# Tuning an antibody against a Streptomyces carrier domain

The surface covered by this antibody Fv took in the target's last helix, the tail beyond it, the N-terminus, and a nearby helix and loop. The target was a carrier domain-containing protein from Streptomyces.

Target sequence: MSGLHDEIAQRLSDTLGIDKSLITPDVTFVELKIDSLALVEFSVILDEEYGVPPLHLTPDSTIGEAVALVAAAMTGPAEAAS

Starting antibody: VH: QVQLQESGPGLVKPSETLSLTCTVSGFITDDDVHHWVRQAPGKGLEWLGVIVFGGFTFYNTPFTSRLTISVDTSKNQFSLKLSSVTAADTAVYYCARQNIDDAYHWGQGTLVTVSS VL: EIVLTQSPDFQSVTPKEKVTITCRASQSVSKYLHWYQQKPDQSPKLLIKHASELLSGIPSRFSGSGSGTDFTLTINSLEAEDAATYYCQQNMDIPMTFGQGTKLEIK

Predicted starting complex, target first:
Amino acid sequence: MSGLHDEIAQRLSDTLGIDKSLITPDVTFVELKIDSLALVEFSVILDEEYGVPPLHLTPDSTIGEAVALVAAAMTGPAEAAS
Amino acid sequence: QVQLQESGPGLVKPSETLSLTCTVSGFITDDDVHHWVRQAPGKGLEWLGVIVFGGFTFYNTPFTSRLTISVDTSKNQFSLKLSSVTAADTAVYYCARQNIDDAYHWGQGTLVTVSS
Amino acid sequence: EIVLTQSPDFQSVTPKEKVTITCRASQSVSKYLHWYQQKPDQSPKLLIKHASELLSGIPSRFSGSGSGTDFTLTINSLEAEDAATYYCQQNMDIPMTFGQGTKLEIK
Repeated sequence: MSGLHDEIAQRLSDTLGIDKSLITPDVTFVELKIDSLALVEFSVILDEEYGVPPLHLTPDSTIGEAVALVAAAMTGPAEAAS
Repeated sequence: QVQLQESGPGLVKPSETLSLTCTVSGFITDDDVHHWVRQAPGKGLEWLGVIVFGGFTFYNTPFTSRLTISVDTSKNQFSLKLSSVTAADTAVYYCARQNIDDAYHWGQGTLVTVSS
Repeated sequence: EIVLTQSPDFQSVTPKEKVTITCRASQSVSKYLHWYQQKPDQSPKLLIKHASELLSGIPSRFSGSGSGTDFTLTINSLEAEDAATYYCQQNMDIPMTFGQGTKLEIK
């Protein structure tokens, strides 16, 4: 699993108390008992950590899909001189 | 310091497949995000697509049937294949790499001309 | 897909003048609008992310403003080295899109 997956799984565990070992790429948010309200809260965390816009996740989305969307939407620090 | 270099044939015949490779001077890791962007001569920038860890890809709509982006971590390379090319695919092709802890880096670009 | 329209397409400018380039999005992109500079025969270089965050190493004469659909890149006192084509880019939605570009030349 990617380092980004591990970080996102850690944030879910810290924020919602979910056992990190249950947070695998194929699991859905609904299977983790994460509802739409919790997803909105999590979207705020993702913006704060990764600078990403709302990702249109639903309880039927998998963790792997969420990680892929975060990765695709990230804008990291630009290449700076020095 | 990360450096990216595009390589591949500069000339491709119509209807054939354009194939490019981007070599990364450092290691490709599980957190790397790899984009391809192109720019037709005298025109603006056009995002083609991205590959992220786990093999997930997102392609710009006009390219969904013709474009494949892939990564080979053992060679520190990521690749673009664009099938069924026409003259409209003549462009400078850029690779770009982003990591969650690192800056967004662009390659120097390579011109690919589609001509008989 | 979100269309970004820049204005002007081209501007011939005198050094030390203030230059303003605009970018209008076809729908809201919130803060997720970024500005790139591309000099002839070079790859694009990110100047400003999230509308107004100036990247490290970019001269302070560059600034960005706006949110939603209307964005502005400002070069407060133009230098000769700023002759380039400037692009806005959004990552609010996939596919990411770029504006058509604004070319600045020195008079």

Every structure and binding effect described here was computed, not measured. H: and L: mark the antibody's heavy and light chains, each numbered sequentially, and residues without a prefix belong to the target. Each mutant was compared with the parent, the best design up to that point.

## The heavy-chain loops, from tail to N-terminus

H:D102Y replaced a CDR-H3 aspartate that only grazed G76 and P77. Predicted engagement of the target persisted essentially unchanged, and the parent was kept. The tyrosine found no lasting contact, suggesting that this side chain contributed little.

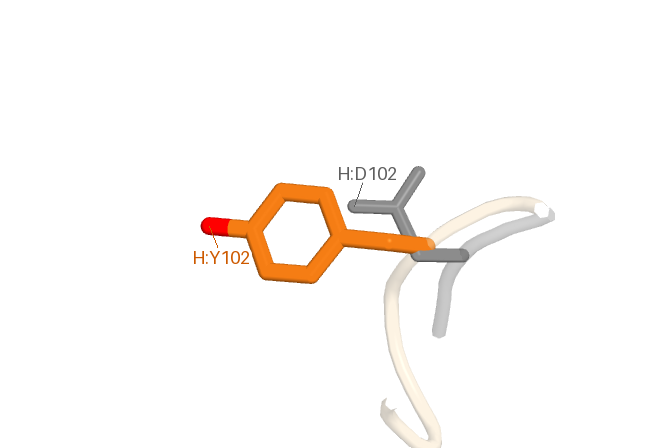
H:D102Y, with the old side chain gray and the new one orange; target residues, blue in close-ups, are too distant to appear here. Throughout, dashed lines are the polar contacts of just the one model drawn; the text counts only contacts that most of the models share.

H:D30E+L:S56R changed a CDR-H1 aspartate resting against S2 and a CDR-L2 serine brushing A80 and A81. The computed binding verdict was neutral, so neither substitution was retained. The glutamate still lay against S2, and the arginine reached E79. Opposite charges at an interface's edge often gain little because water competes for them.

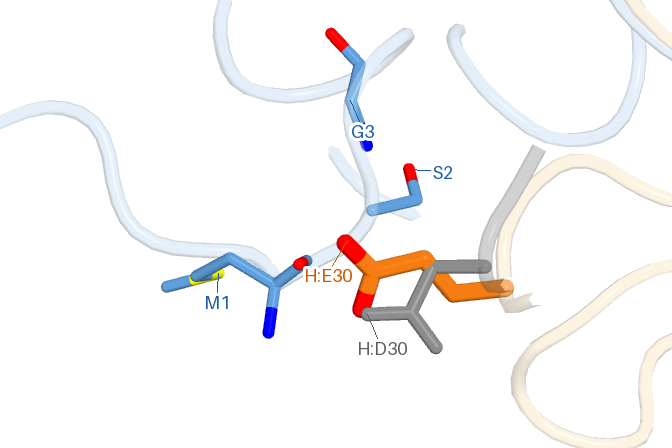
H:D30E beside target M1, S2 and G3.

H:Q98F altered a CDR-H3 glutamine lying along M74, T75 and G76. The mutant was predicted to perform better than the parent and took its place. Phenylalanine packed against M74 and G76, and H:D101 no longer sat close to the like-charged E7. A nonpolar ring probably suited the methionine better than an amide did, and reduced repulsion may also have helped.

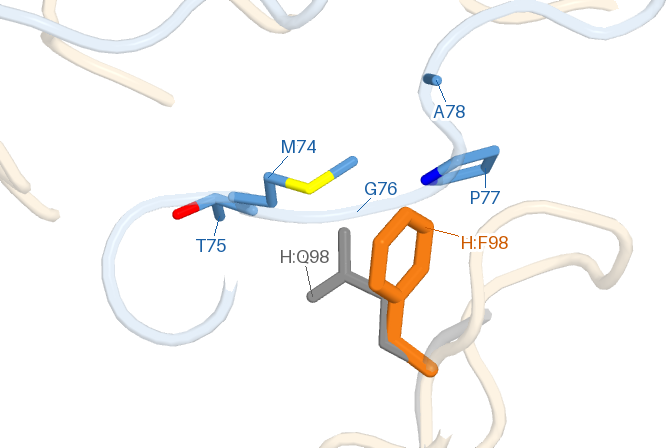
H:Q98F with the target stretch from M74 to A78.

H:D31E+H:Y104N lengthened an aspartate that touched S2 and G3 and hydrogen-bonded to the backbone of G3 and L4, and replaced a tyrosine that skimmed P77. Modelled engagement waned sharply, and the pair was dropped. No reliable bound pose emerged. A short carboxylate suits the exposed backbone amides at the start of a helix, so glutamate may have overreached, but either substitution could have been responsible.

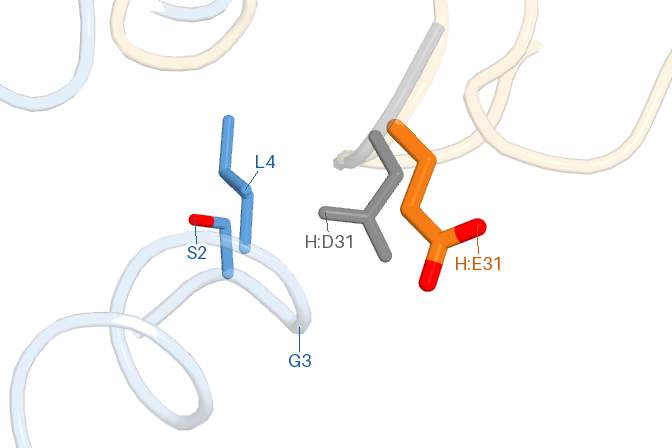
H:D31E beside target S2, G3 and L4.

## CDR-L3 and CDR-L1

L:Q89H changed a CDR-L3 glutamine with no stable target contact. The predicted binding verdict was unfavorable, and glutamine stayed. Histidine made no stable contact either, so the contacts did not explain the loss.

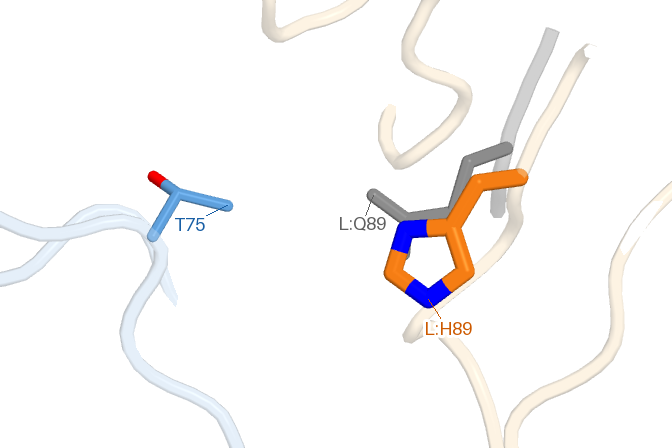
L:Q89H with target T75.

L:K31S replaced the CDR-L1 lysine that formed a salt bridge with D47. In the prediction, this mutant performed far worse than the parent and was set aside. It could not be placed on the target with confidence. Serine is short and uncharged, so loss of the charge pair was the likely cause.

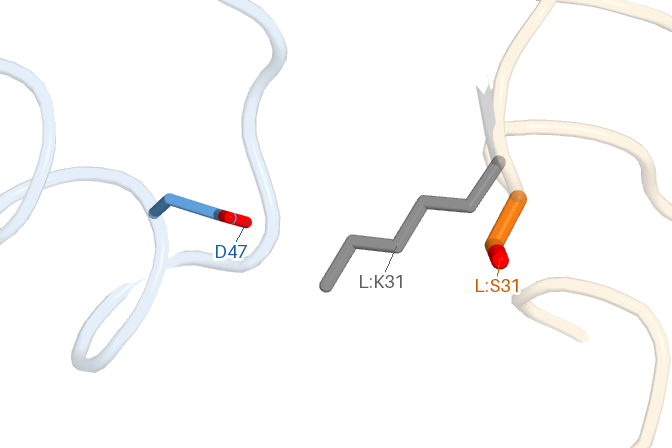
L:K31S with target D47.

L:Y32D changed the neighboring tyrosine, which hydrogen-bonded to D47 and the V52 backbone while leaning on V52 and P53. Expected engagement fell steeply, leaving the parent in place. The model settled on no dependable pose. Aspartate presumably sacrificed the ring's packing and brought a repelling charge toward D47.

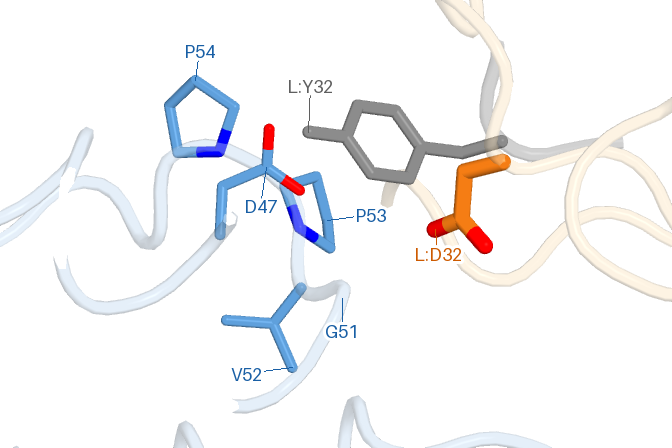
L:Y32D laid onto the parent's pose, near target D47, V52 and P53.

## Around the last helix and the tail

H:A103P+L:M96Y replaced two residues with only glancing contacts, the CDR-H3 alanine with P77 and the CDR-L3 methionine with A72. The computed binding verdict was favorable, and this mutant became the parent. Proline lay against E79 and A80, while tyrosine packed against A72 and hydrogen-bonded to the backbone of A72 and A73. H:Y104 also gained contact with T75. Proline may have stiffened its loop and tyrosine filled space at the helix end, but their contributions could not be separated.

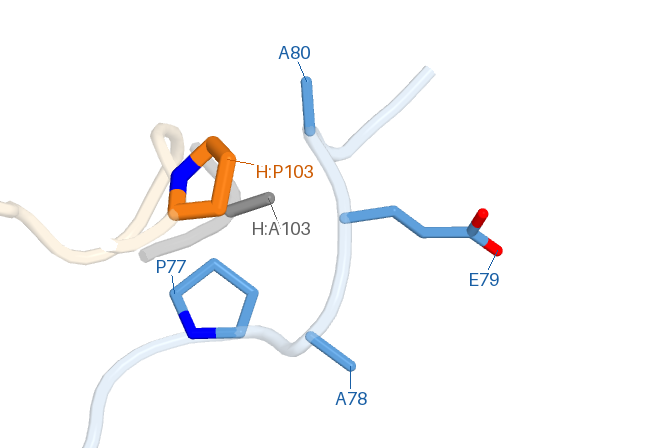
H:A103P with target P77, A78, E79 and A80.

L:S56Y+L:Y96F enlarged a serine now grazing A78 and E79, and removed the hydroxyl that bonded to the A72 and A73 backbone. The mutant was predicted to perform on par with the parent and was not adopted. L:Y56 merely brushed A78 and A81, L:F96 packed against A72 and A73, and H:Y104 lost its T75 contact. Unless the substitutions offset each other, the hydroxyl's bonds added little.

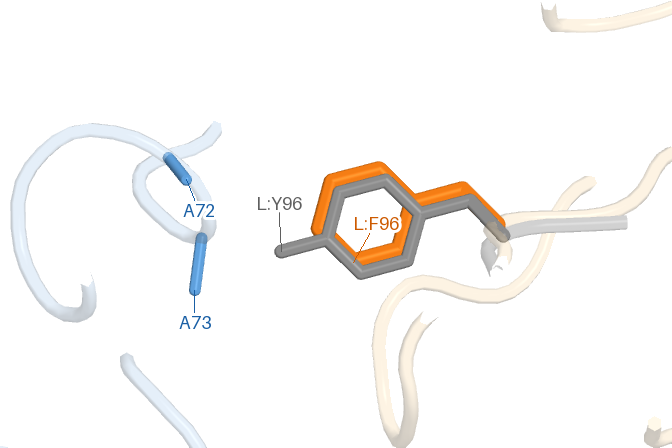
L:Y96F beside target A72 and A73.

## CDR-H3 and its light-chain neighbors

H:D102S+L:Y32I changed an aspartate at the fringe of P77 and the tyrosine that held D47, V52 and P53. Predicted engagement weakened greatly, and both substitutions were discarded. Serine stayed marginal. Isoleucine preserved packing against V52 and P53, but the tyrosine's hydrogen bonds vanished, as did the salt bridge from L:K31 to D47. Since H:D102 had tolerated an earlier substitution, the lost hold on D47 was the likelier cause.

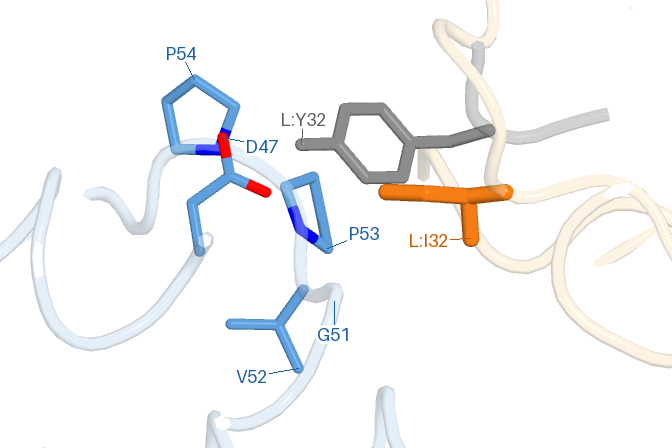
L:Y32I near target D47, V52 and P53.

H:Y104F+L:N91D altered the tyrosine resting on T75 and a CDR-L3 asparagine hydrogen-bonded to the A73 backbone. The modelled binding verdict was strongly unfavorable, so the parent remained. Phenylalanine shifted to G76, while aspartate lost the bond and only skimmed P53, A73 and G76. Unlike asparagine, a charged aspartate cannot donate a hydrogen bond to a backbone carbonyl. That was a plausible explanation, although the substitution was not tested alone.

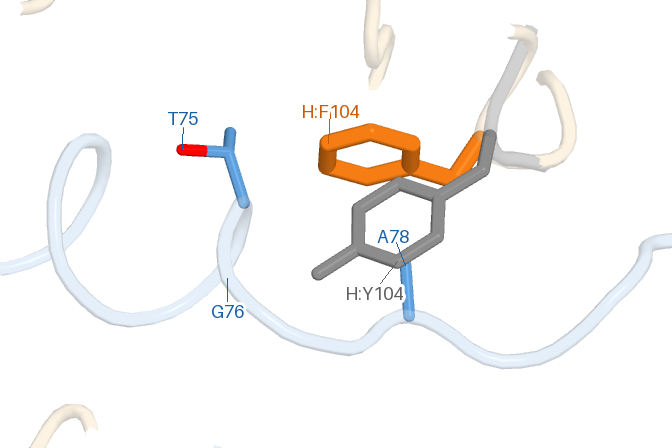
H:Y104F with target T75, G76 and A78.

L:Y32D was tried again in the current parent, where the tyrosine still contacted D47, V52 and P53. The mutant was computed to perform far worse than the parent and was rejected. Again no trustworthy pose appeared, suggesting that gains elsewhere could not make up for an acid at this position.

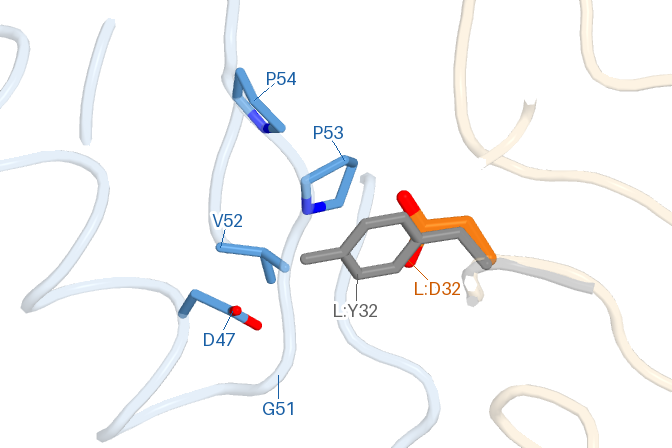
L:Y32D superimposed on the parent's pose, with target D47 and G51 to P54.

H:Y104L exchanged the tyrosine against T75 for a smaller, aliphatic residue. Predicted engagement intensified, and the leucine was carried forward. It touched T75 only lightly, so direct contacts did not account for the gain. It may have let CDR-H3 settle more comfortably.

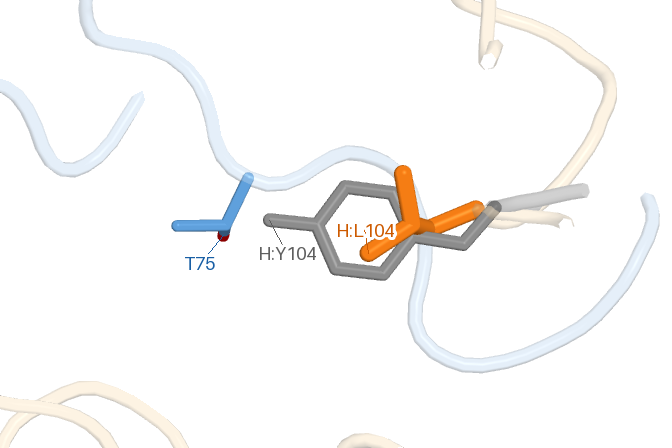
H:Y104L beside target T75.

## The loop around P53 and the helix face

L:K49H+L:M92L changed a framework lysine hydrogen-bonded to the G76 backbone and a CDR-L3 methionine brushing P53 and P54. The predicted binding verdict was unfavorable, and neither was kept. Histidine bonded to T75 instead, leucine packed against P53, and L:S56 met E79. These contacts may not have repaid the lost backbone bond, though the cost could have come from either substitution.

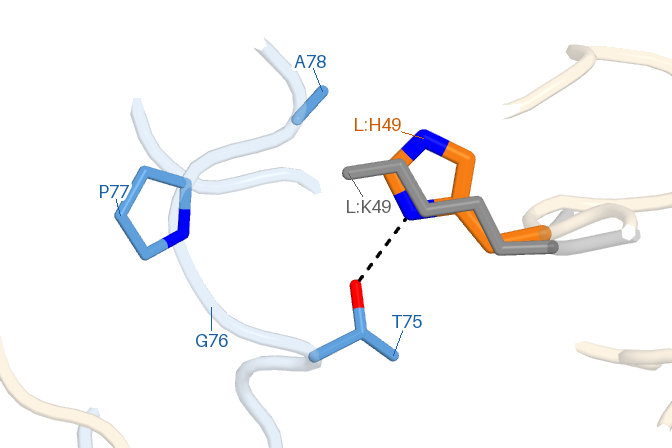
L:K49H with target T75, G76, P77 and A78.

H:D30E+L:Y32W replaced the aspartate against S2 and the tyrosine bonded to D47 and the V52 backbone. As modelled, the mutant performed worse than the parent and was passed over. Glutamate added a bond to the S2 backbone. Tryptophan spread across D47, G51, V52 and P53 but made neither of tyrosine's hydrogen bonds. Because H:D30E had appeared in a neutral pair, those missing bonds were the more probable cause.

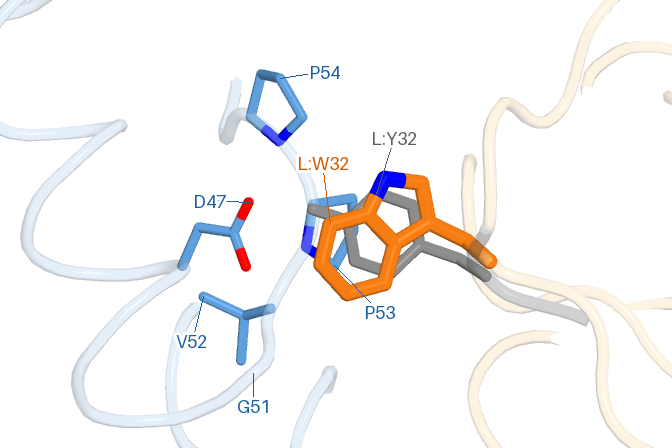
L:Y32W with target D47, G51, V52 and P53.

H:F58R+L:Y96F changed a CDR-H2 phenylalanine seated on A68, L69 and A72, and the tyrosine bonded to the A72 and A73 backbone. Computed engagement waned, and the parent stood. Arginine only grazed L69, and L:F96 kept just its packing against A72. H:F56 moved from G64 and E65 to L69, and H:D101 lost a backbone hydrogen bond with A81. Since L:Y96F had been tolerated in another pair, the likelier problem was a charge on this nonpolar helix face.

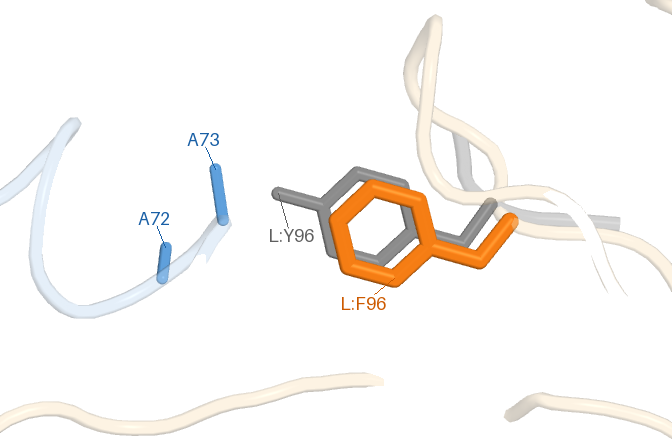
L:Y96F with target A72 and A73.

## The whole interface

The best design carried H:Q98F+H:A103P+H:Y104L+L:M96Y and was predicted to bind far better than the starting antibody, with a confidently modelled interface.

Final antibody: VH: QVQLQESGPGLVKPSETLSLTCTVSGFITDDDVHHWVRQAPGKGLEWLGVIVFGGFTFYNTPFTSRLTISVDTSKNQFSLKLSSVTAADTAVYYCARFNIDDPLHWGQGTLVTVSS VL: EIVLTQSPDFQSVTPKEKVTITCRASQSVSKYLHWYQQKPDQSPKLLIKHASELLSGIPSRFSGSGSGTDFTLTINSLEAEDAATYYCQQNMDIPYTFGQGTKLEIK

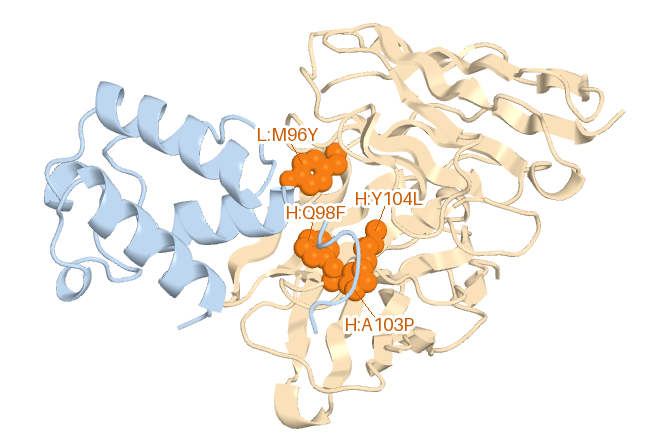
The final complex, with the target pale blue, the antibody pale orange and side chains that differ from the start as orange spheres.

The predictions favored a precise polar hold on D47 and the adjoining loop, with a positive charge at L:K31 and both the ring and hydroxyl of L:Y32. Along the last helix and M74 they favored nonpolar rings at H:F98 and probably H:F58. Leucine was preferred to tyrosine at H:104, while proline at H:103 and an aromatic residue at L:96 were supported as a pair. The hydrogen bonds from H:D31, L:K49 and L:N91 to the target's backbone also looked worth preserving, though that evidence came only from double mutants.

The predictions argued against an acid near D47, histidine at L:89 and, less certainly, a charge on the nonpolar helix face or broader packing at the expense of the L:Y32 hydrogen bonds.